The target was small ribosomal subunit protein uS8 from Hyperthermus butylicus: MVMLDTLANAMAAIVNAEMRAKPEVIIMPASKLIANVLRVMQREGYIGEFEYIDDGRWGKIRVRLLGRINKAGVIKPRFSVKYKDLIRMPDWLRKYLPSRDIGILIISTSQGVMSHREAIQRRIGGVLLAYVY

The starting binder was an antibody Fv: VH: QVQLQESGPGLVKPSQTLSLTCSFSGFSLSTDGMGVGWIRQPSGKGLEWLAHINWEDKKYYNPSLKSRLTISKDTSKNQVSLKITSVTAADTAVYFCARAQGLNNGYDSWGQGTLVTVSS VL: DIQMTQSTSSLSASVGDRVTITCRASQSIRFILNWYQQKPGKAVKLLIYWTDWLQSGVPSRFSGSGSGTDYTLTISSLQQEDFATYFCQQSRSRSRTFGQGTKLEIK

The site included a target helix bearing Lys32, Ala35, Asn36 and Arg39, a strand from Glu49 to Tyr52, and a loop containing Asp54, Arg57 and Trp58. VL made most of the starting contacts. Binder residues are marked VH or VL and numbered sequentially along each chain; unmarked residues belong to the target. All structures and binding effects were computed, and would need experiments to confirm them.

The first variant swapped VH Glu56 to Asn, VH Gly102 to Ala and VL Arg30 to Ile. The glutamate had no steady contact, the glycine grazed Glu51, and the arginine lay against Tyr52 and Trp58, hydrogen bonding to Tyr52 and the Arg57 backbone. The predicted grip was tighter than before, and this variant became the incumbent, the design on which further swaps were made. VL Ile30 kept the packing against Tyr52, while VH Ala102 brushed Glu49 and Phe50. These contacts did not readily explain the gain.

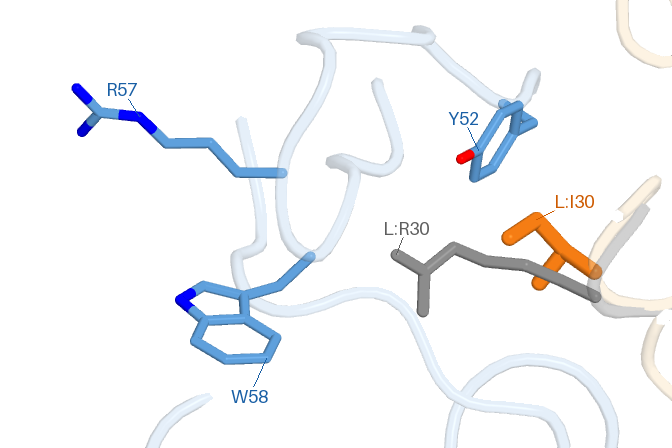
VL Arg30 to Ile beside Tyr52, Arg57 and Trp58, with the old side chain gray, the new one orange and target residues blue. Only one of the repeated predictions is pictured each time, with dashes for its possible hydrogen bonds; the text goes by what most predictions agree on, which may be fewer bonds.

The next variant swapped VH Asn56 back to Glu, VL Ile30 back to Arg, and VL Thr51 to Ala. The asparagine had no steady partner, the isoleucine met Tyr52 and the threonine grazed Lys32. With these applied, predicted binding was maintained, and the incumbent stayed. VH Glu56 formed a salt bridge with Arg64, and VL Arg30 regained Trp58 and Arg57. This hinted that the retained VH Ala102 had helped earlier, although the added swap clouded the comparison.

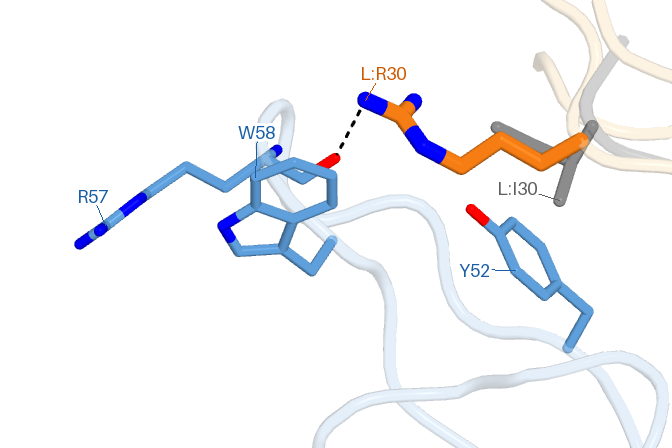
VL Ile30 to Arg beside Tyr52, Arg57 and Trp58.

VL Trp50 to Lys, VL Asp52 to Trp and VL Arg92 to Ile came together. The tryptophan had rested on Ala35 and Phe50, the aspartate paired with Lys32, and the arginine met Tyr52 and paired with Asp54. The swaps left the modelled hold far looser than the incumbent's. No reliable binding arrangement emerged, plausibly because aromatic packing and complementary charges were removed together.

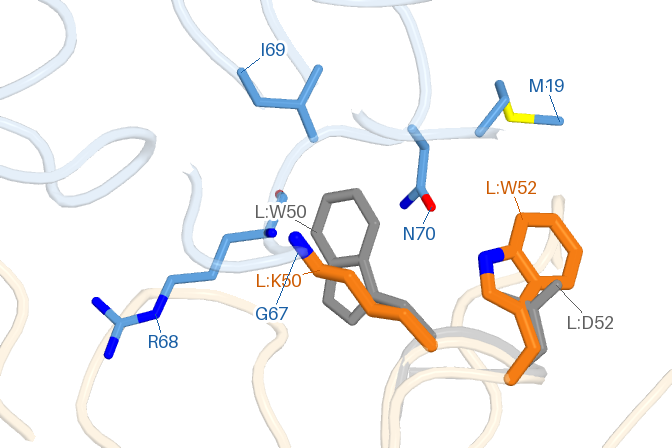
VL Trp50 to Lys and VL Asp52 to Trp near Met19, Arg68 and Ile69, with the old binder laid onto the new pose.

Another variant swapped VL Ile30, which lay against Tyr52, to Asn, and VL Leu54, whose backbone bonded to Arg39, to Glu. This binder was predicted to grip slightly better and became the incumbent. VL Asn30 hydrogen bonded to Tyr52 and the Arg57 backbone, and VL Phe31 regained contact with Tyr52. VL Glu54 kept the backbone bond, which requires no particular side chain. The added polar contacts may have supplied the small gain.

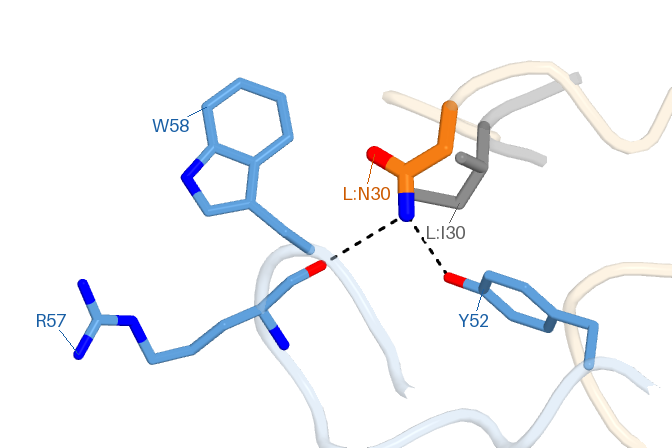
VL Ile30 to Asn beside Tyr52, Arg57 and Trp58.

VH Asp32 to Arg was combined with VH Gln101 to Val and VL Arg94 to Ser. Only the aspartate had a steady partner, in a salt bridge with Arg64. The model suggested little effect on recognition, so the incumbent stayed. VH Arg32 paired with Glu51 but also approached the positive Arg62, so attraction and repulsion may have offset each other.

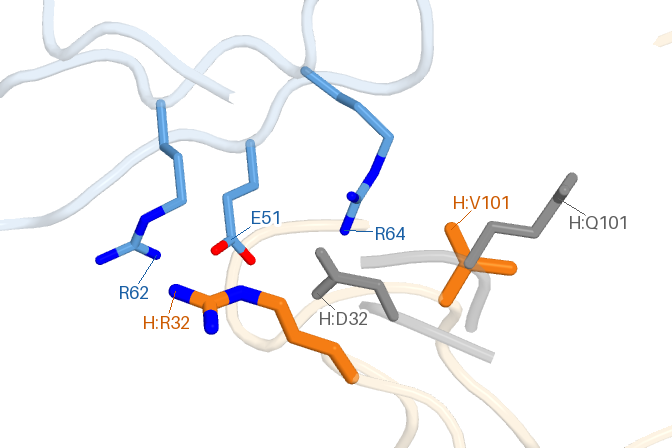
VH Asp32 to Arg and VH Gln101 to Val, with Glu51, Arg62 and Arg64.

Next came VH Ala102 to Asn, VL Asn30 to Phe and VL Phe31 to Asp. The alanine had grazed Glu51, the asparagine bonded to Tyr52 and Arg57, and the phenylalanine covered Ser31, Lys32, Ala35 and Tyr52. The computed grip was far looser than before. VH Asn102 bonded to the Phe50 backbone, VL Phe30 met Tyr52 and Trp58, and VL Asp31 paired with Lys32. These gains apparently could not replace a ring spanning helix and strand.

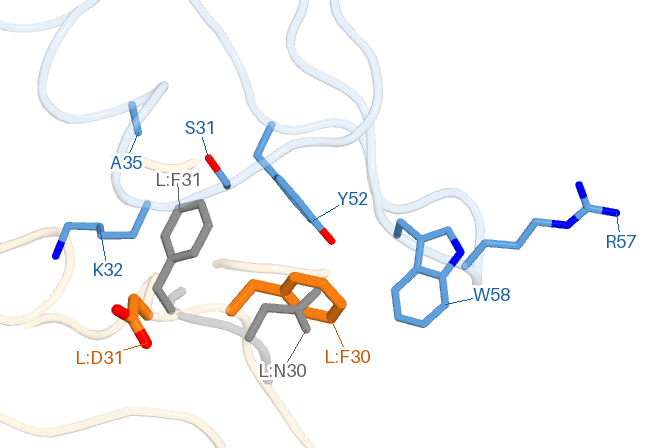
VL Asn30 to Phe and VL Phe31 to Asp, with Lys32, Ala35, Tyr52 and Trp58.

VL Asn30 to Tyr, VL Phe31 to Tyr and VL Asp52 to Glu altered the residues that bonded to Tyr52 and Arg57, covered the helix and paired with Lys32, respectively. With these applied, predicted binding was greatly reduced. The binder could not be placed with confidence. Each replacement was larger, so crowding was a possible cause, even with the ring and charge conserved.

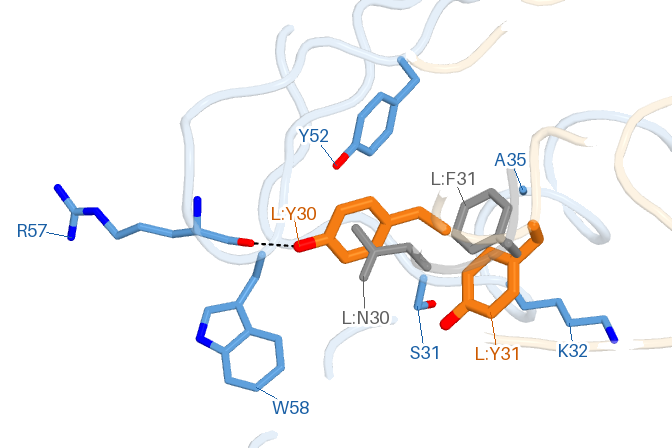
VL Phe31 to Tyr and VL Asn30 to Tyr, with Lys32, Ala35, Tyr52 and Trp58.

VH Asn54 to Trp and VL Ser95 to Thr changed residues with no steady target contact. They left the predicted hold far looser than the incumbent's. Neither newcomer engaged the target, yet VH Asp32 lost its salt bridge, VL Phe31 lost Ala35 and VL Trp50 lost Phe50. The effect was probably indirect, perhaps through altered loop shapes.

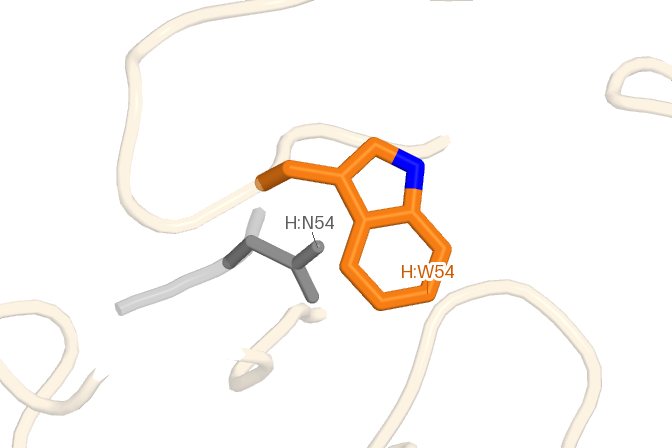
VH Asn54 to Trp, with no target residue close enough to draw.

The following variant swapped VH Asn54 to Asp, VH Asn104 to Thr and VL Glu54 to Leu. The first had no steady partner, the second lay against Tyr52, and the third bonded to Arg39 through its backbone. This binder was expected to grip about the same and was not kept. VH Thr104 preserved the Tyr52 packing, VL Leu54 only grazed Arg39, and VH Asp54 remained unengaged. Broadly similar sizes may have made these swaps tolerable.

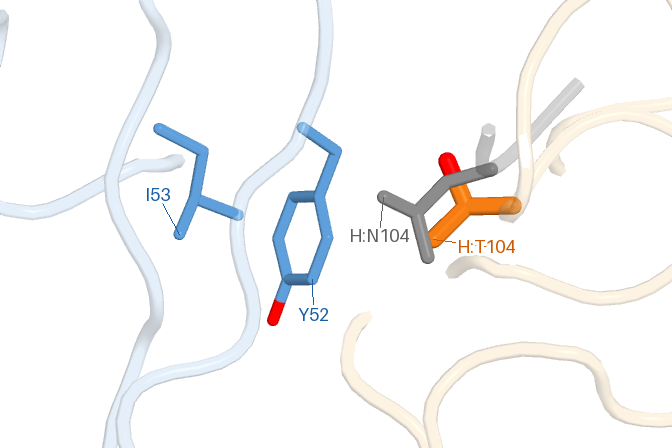
VH Asn104 to Thr beside Tyr52 and Ile53.

VH Ala100 to Leu, at a position without steady contact, accompanied VL Asn30 to Ile, where the amide had bonded to Tyr52 and Arg57. The model suggested that the pair hindered recognition. VL Ile30 lay against Tyr52 and Trp58, while VH Leu100 found no partner. VH Asn104, VL Phe31 and VL Arg92 all lost their packing against Tyr52, which may have outweighed new VH contacts along the strand.

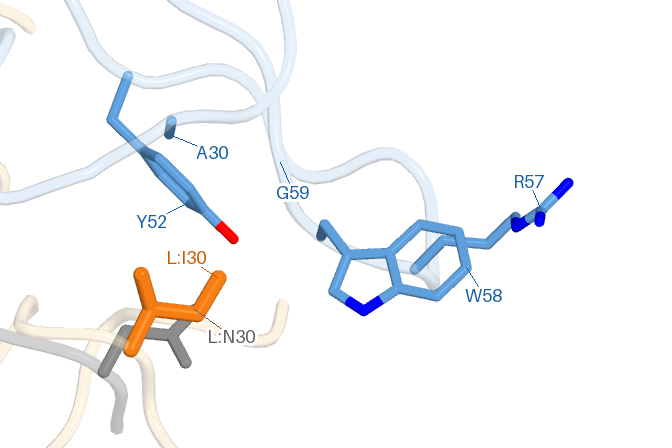
VL Asn30 to Ile among Ala30, Tyr52, Arg57 and Trp58.

VL Asn30 to Ile was then paired with VH Asp32 to Arg, replacing the same amide and the partner of Arg64. The predicted grip was looser than before. VH Arg32 paired with Glu24 but sat near Arg62, and VL Ile30 only skimmed its neighbors. Hydrogen bonds had seemingly been surrendered without firm packing in return.

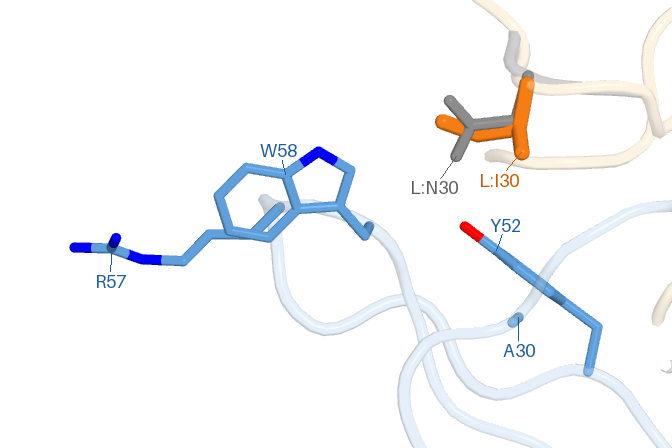
VL Asn30 to Ile near Ala30, Tyr52, Arg57 and Trp58.

Another variant combined VH Asn104 to Thr, VL Asn30 to Ile and VL Glu54 to Leu. Both asparagines had contacted Tyr52, the VL one also Arg57, and the glutamate's backbone bonded to Arg39. With these applied, computed binding was reduced. VH Thr104 and VL Ile30 both met Tyr52 and the Arg39 bond survived, but VL Phe31 lost Tyr52. Since the other two swaps had been tolerated alongside VH Asp54, the isoleucine was the likeliest cause.

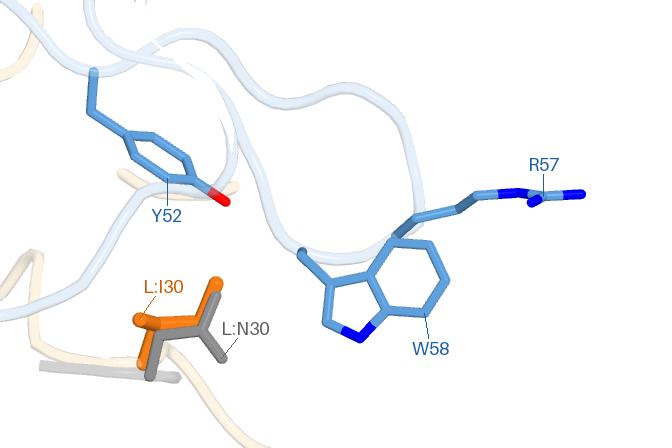
VL Asn30 to Ile beside Tyr52, Arg57 and Trp58.

VH Asn104 to Ile and VL Asn30 to Ile replaced those same neighbors of Tyr52 with branched hydrocarbons. They left the modelled hold looser than the incumbent's. VL Ile30 met Tyr52 and Trp58, but VH Ile104 had no steady contact, and VL Phe31 and VL Trp50 both withdrew from Tyr52. Poorer coverage of that tyrosine probably contributed.

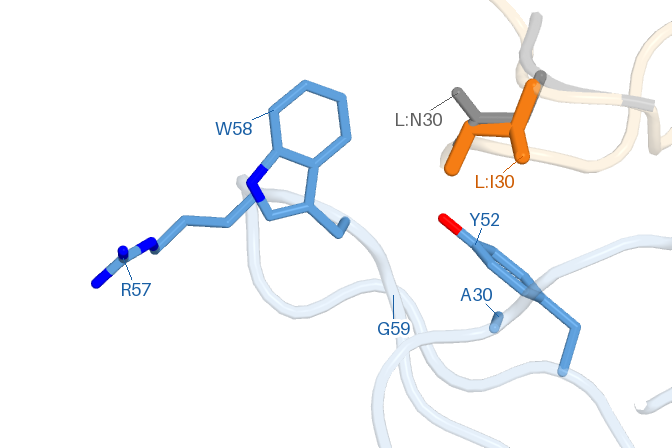
VL Asn30 to Ile with Ala30, Tyr52, Arg57, Trp58 and Gly59.

VH Asn104 to Ile was next joined by VL Tyr49 to Gly and VL Trp50 to Val. The asparagine had touched Tyr52, the framework tyrosine grazed Arg39, and the tryptophan covered Ala35, Phe50 and Tyr52 while its backbone bonded to Lys32. This binder was predicted to grip worse. Of the new residues, only VL Val50 made steady contact, with Lys32. Valine was presumably too small to cover the surface an indole ring had spanned.

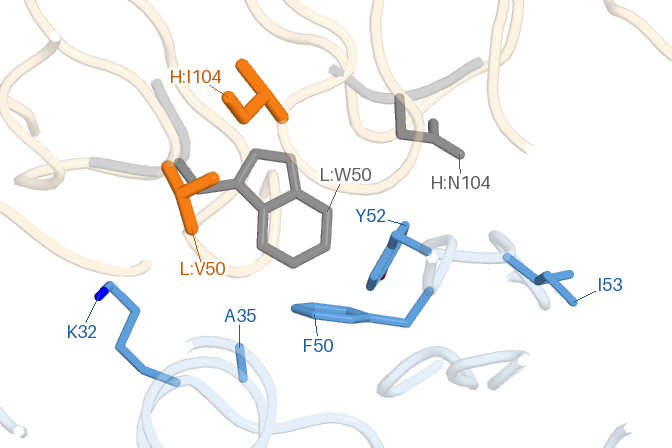
VL Trp50 to Val and VH Asn104 to Ile, with Lys32, Ala35, Phe50 and Tyr52.

VL Phe31 to Tyr came with VL Trp53 to Gln. The phenylalanine had spanned the helix and Tyr52, while the tryptophan rested on Ala35, Arg39 and Phe50 and hydrogen bonded to Asn36. The model suggested that the swaps severely hindered recognition, and it gave no dependable pose. An awkwardly buried hydroxyl, the missing indole or both could have been responsible.

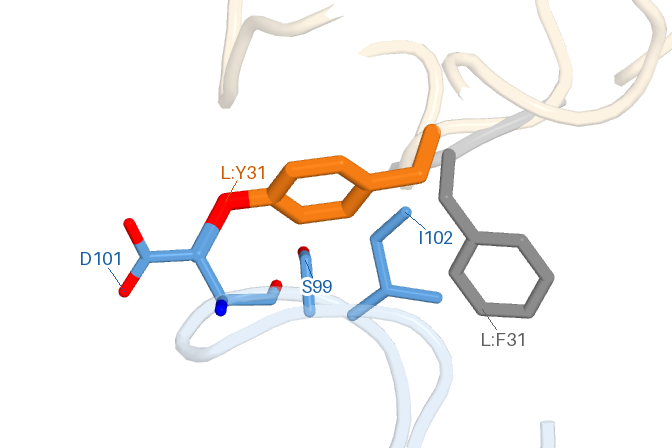
VL Phe31 to Tyr near Ser99, Asp101 and Ile102, with the old binder laid onto the new pose.

A further variant swapped VH Ala102 to Lys, VL Trp50 to Val and VL Arg92 to Trp. The alanine had brushed Glu51, the tryptophan bridged helix and strand, and the arginine engaged Tyr52, Asp54 and Arg57. The predicted grip was far looser than before, and no new contacts could be trusted. Losing the Asp54 salt bridge may have compounded the loss of aromatic packing.

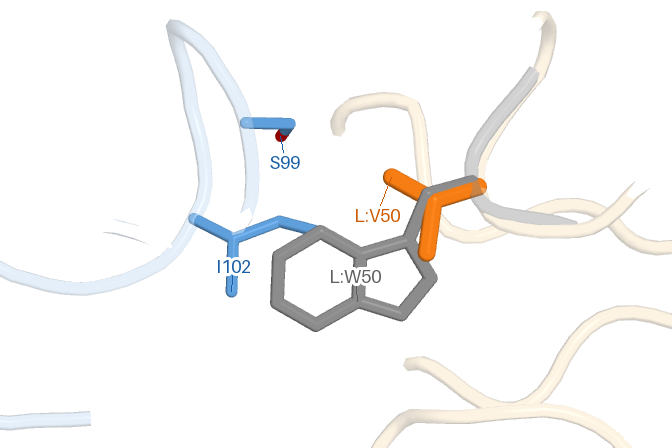
VL Trp50 to Val near Ser99 and Ile102, with the old binder laid onto the new pose.

VH Asp32 to Arg, VH Leu103 to Thr and VL Asn30 to Ile were then combined. The aspartate had paired with Arg64, the leucine grazed Glu51, and the asparagine bonded to Tyr52 and Arg57. With these applied, predicted binding was slightly enhanced, making this the incumbent. VH Thr103 settled against Glu49, VH Ala102 against Glu51 and VH Asn105 against Tyr52. VL Ile30 met Tyr52 and Trp58, while VH Arg32 sat near Arg62. The other two swaps alone had fared worse, so the threonine made the difference in this setting, perhaps by letting its loop fit along the strand.

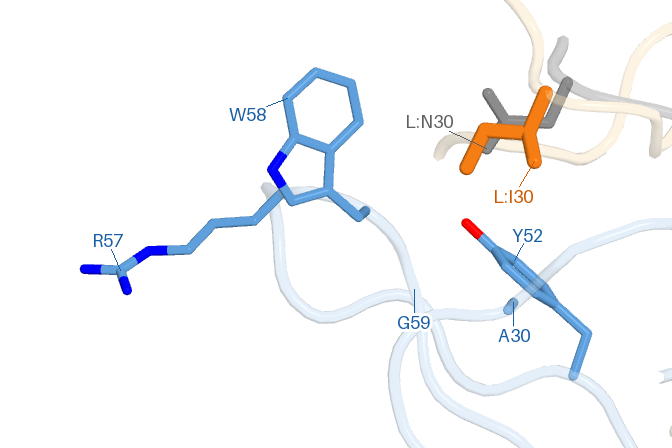
VL Asn30 to Ile among Ala30, Tyr52, Arg57, Trp58 and Gly59.

That variant was the best design overall: VH: QVQLQESGPGLVKPSQTLSLTCSFSGFSLSTRGMGVGWIRQPSGKGLEWLAHINWNDKKYYNPSLKSRLTISKDTSKNQVSLKITSVTAADTAVYFCARAQATNNGYDSWGQGTLVTVSS VL: DIQMTQSTSSLSASVGDRVTITCRASQSIIFILNWYQQKPGKAVKLLIYWTDWEQSGVPSRFSGSGSGTDYTLTISSLQQEDFATYFCQQSRSRSRTFGQGTKLEIK

It differed from the start by VH Asp32 to Arg, VH Gly102 to Ala, VH Leu103 to Thr, VH Glu56 to Asn, VL Arg30 to Ile and VL Leu54 to Glu. It was predicted to bind far better than the starting Fv, with a confidently modelled interface.

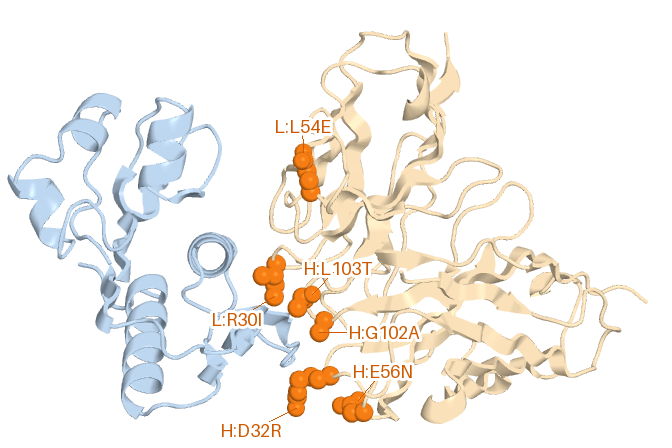
The final complex, with the target pale blue, the binder pale orange and side chains changed from the start as orange spheres.

The predictions favored an aromatic core of VL Phe31, VL Trp50 and VL Trp53 over the target's helix and Phe50, flanked by an acidic VL Asp52 for Lys32 and by VL Arg92 at the neighboring loop. Every variant that altered this group fared worse, although none of its members was changed alone. Tyr52 was surrounded by VL Ile30, VL Ile32, VL Trp50 and VH Asn105. At VL position 30, hydrogen bonding by Asn or packing by Ile could serve, but Ile depended on the accompanying swaps. Along Glu49 and Glu51, the predictions favored compact residues, VH Ala102 and VH Thr103, while VH position 32 showed no clear charge preference. They argued against trading the core rings for small or polar side chains, against enlarging VL Phe31 even to Tyr, and against assuming that a position without direct contact, such as VH Asn54, could freely accept bulk.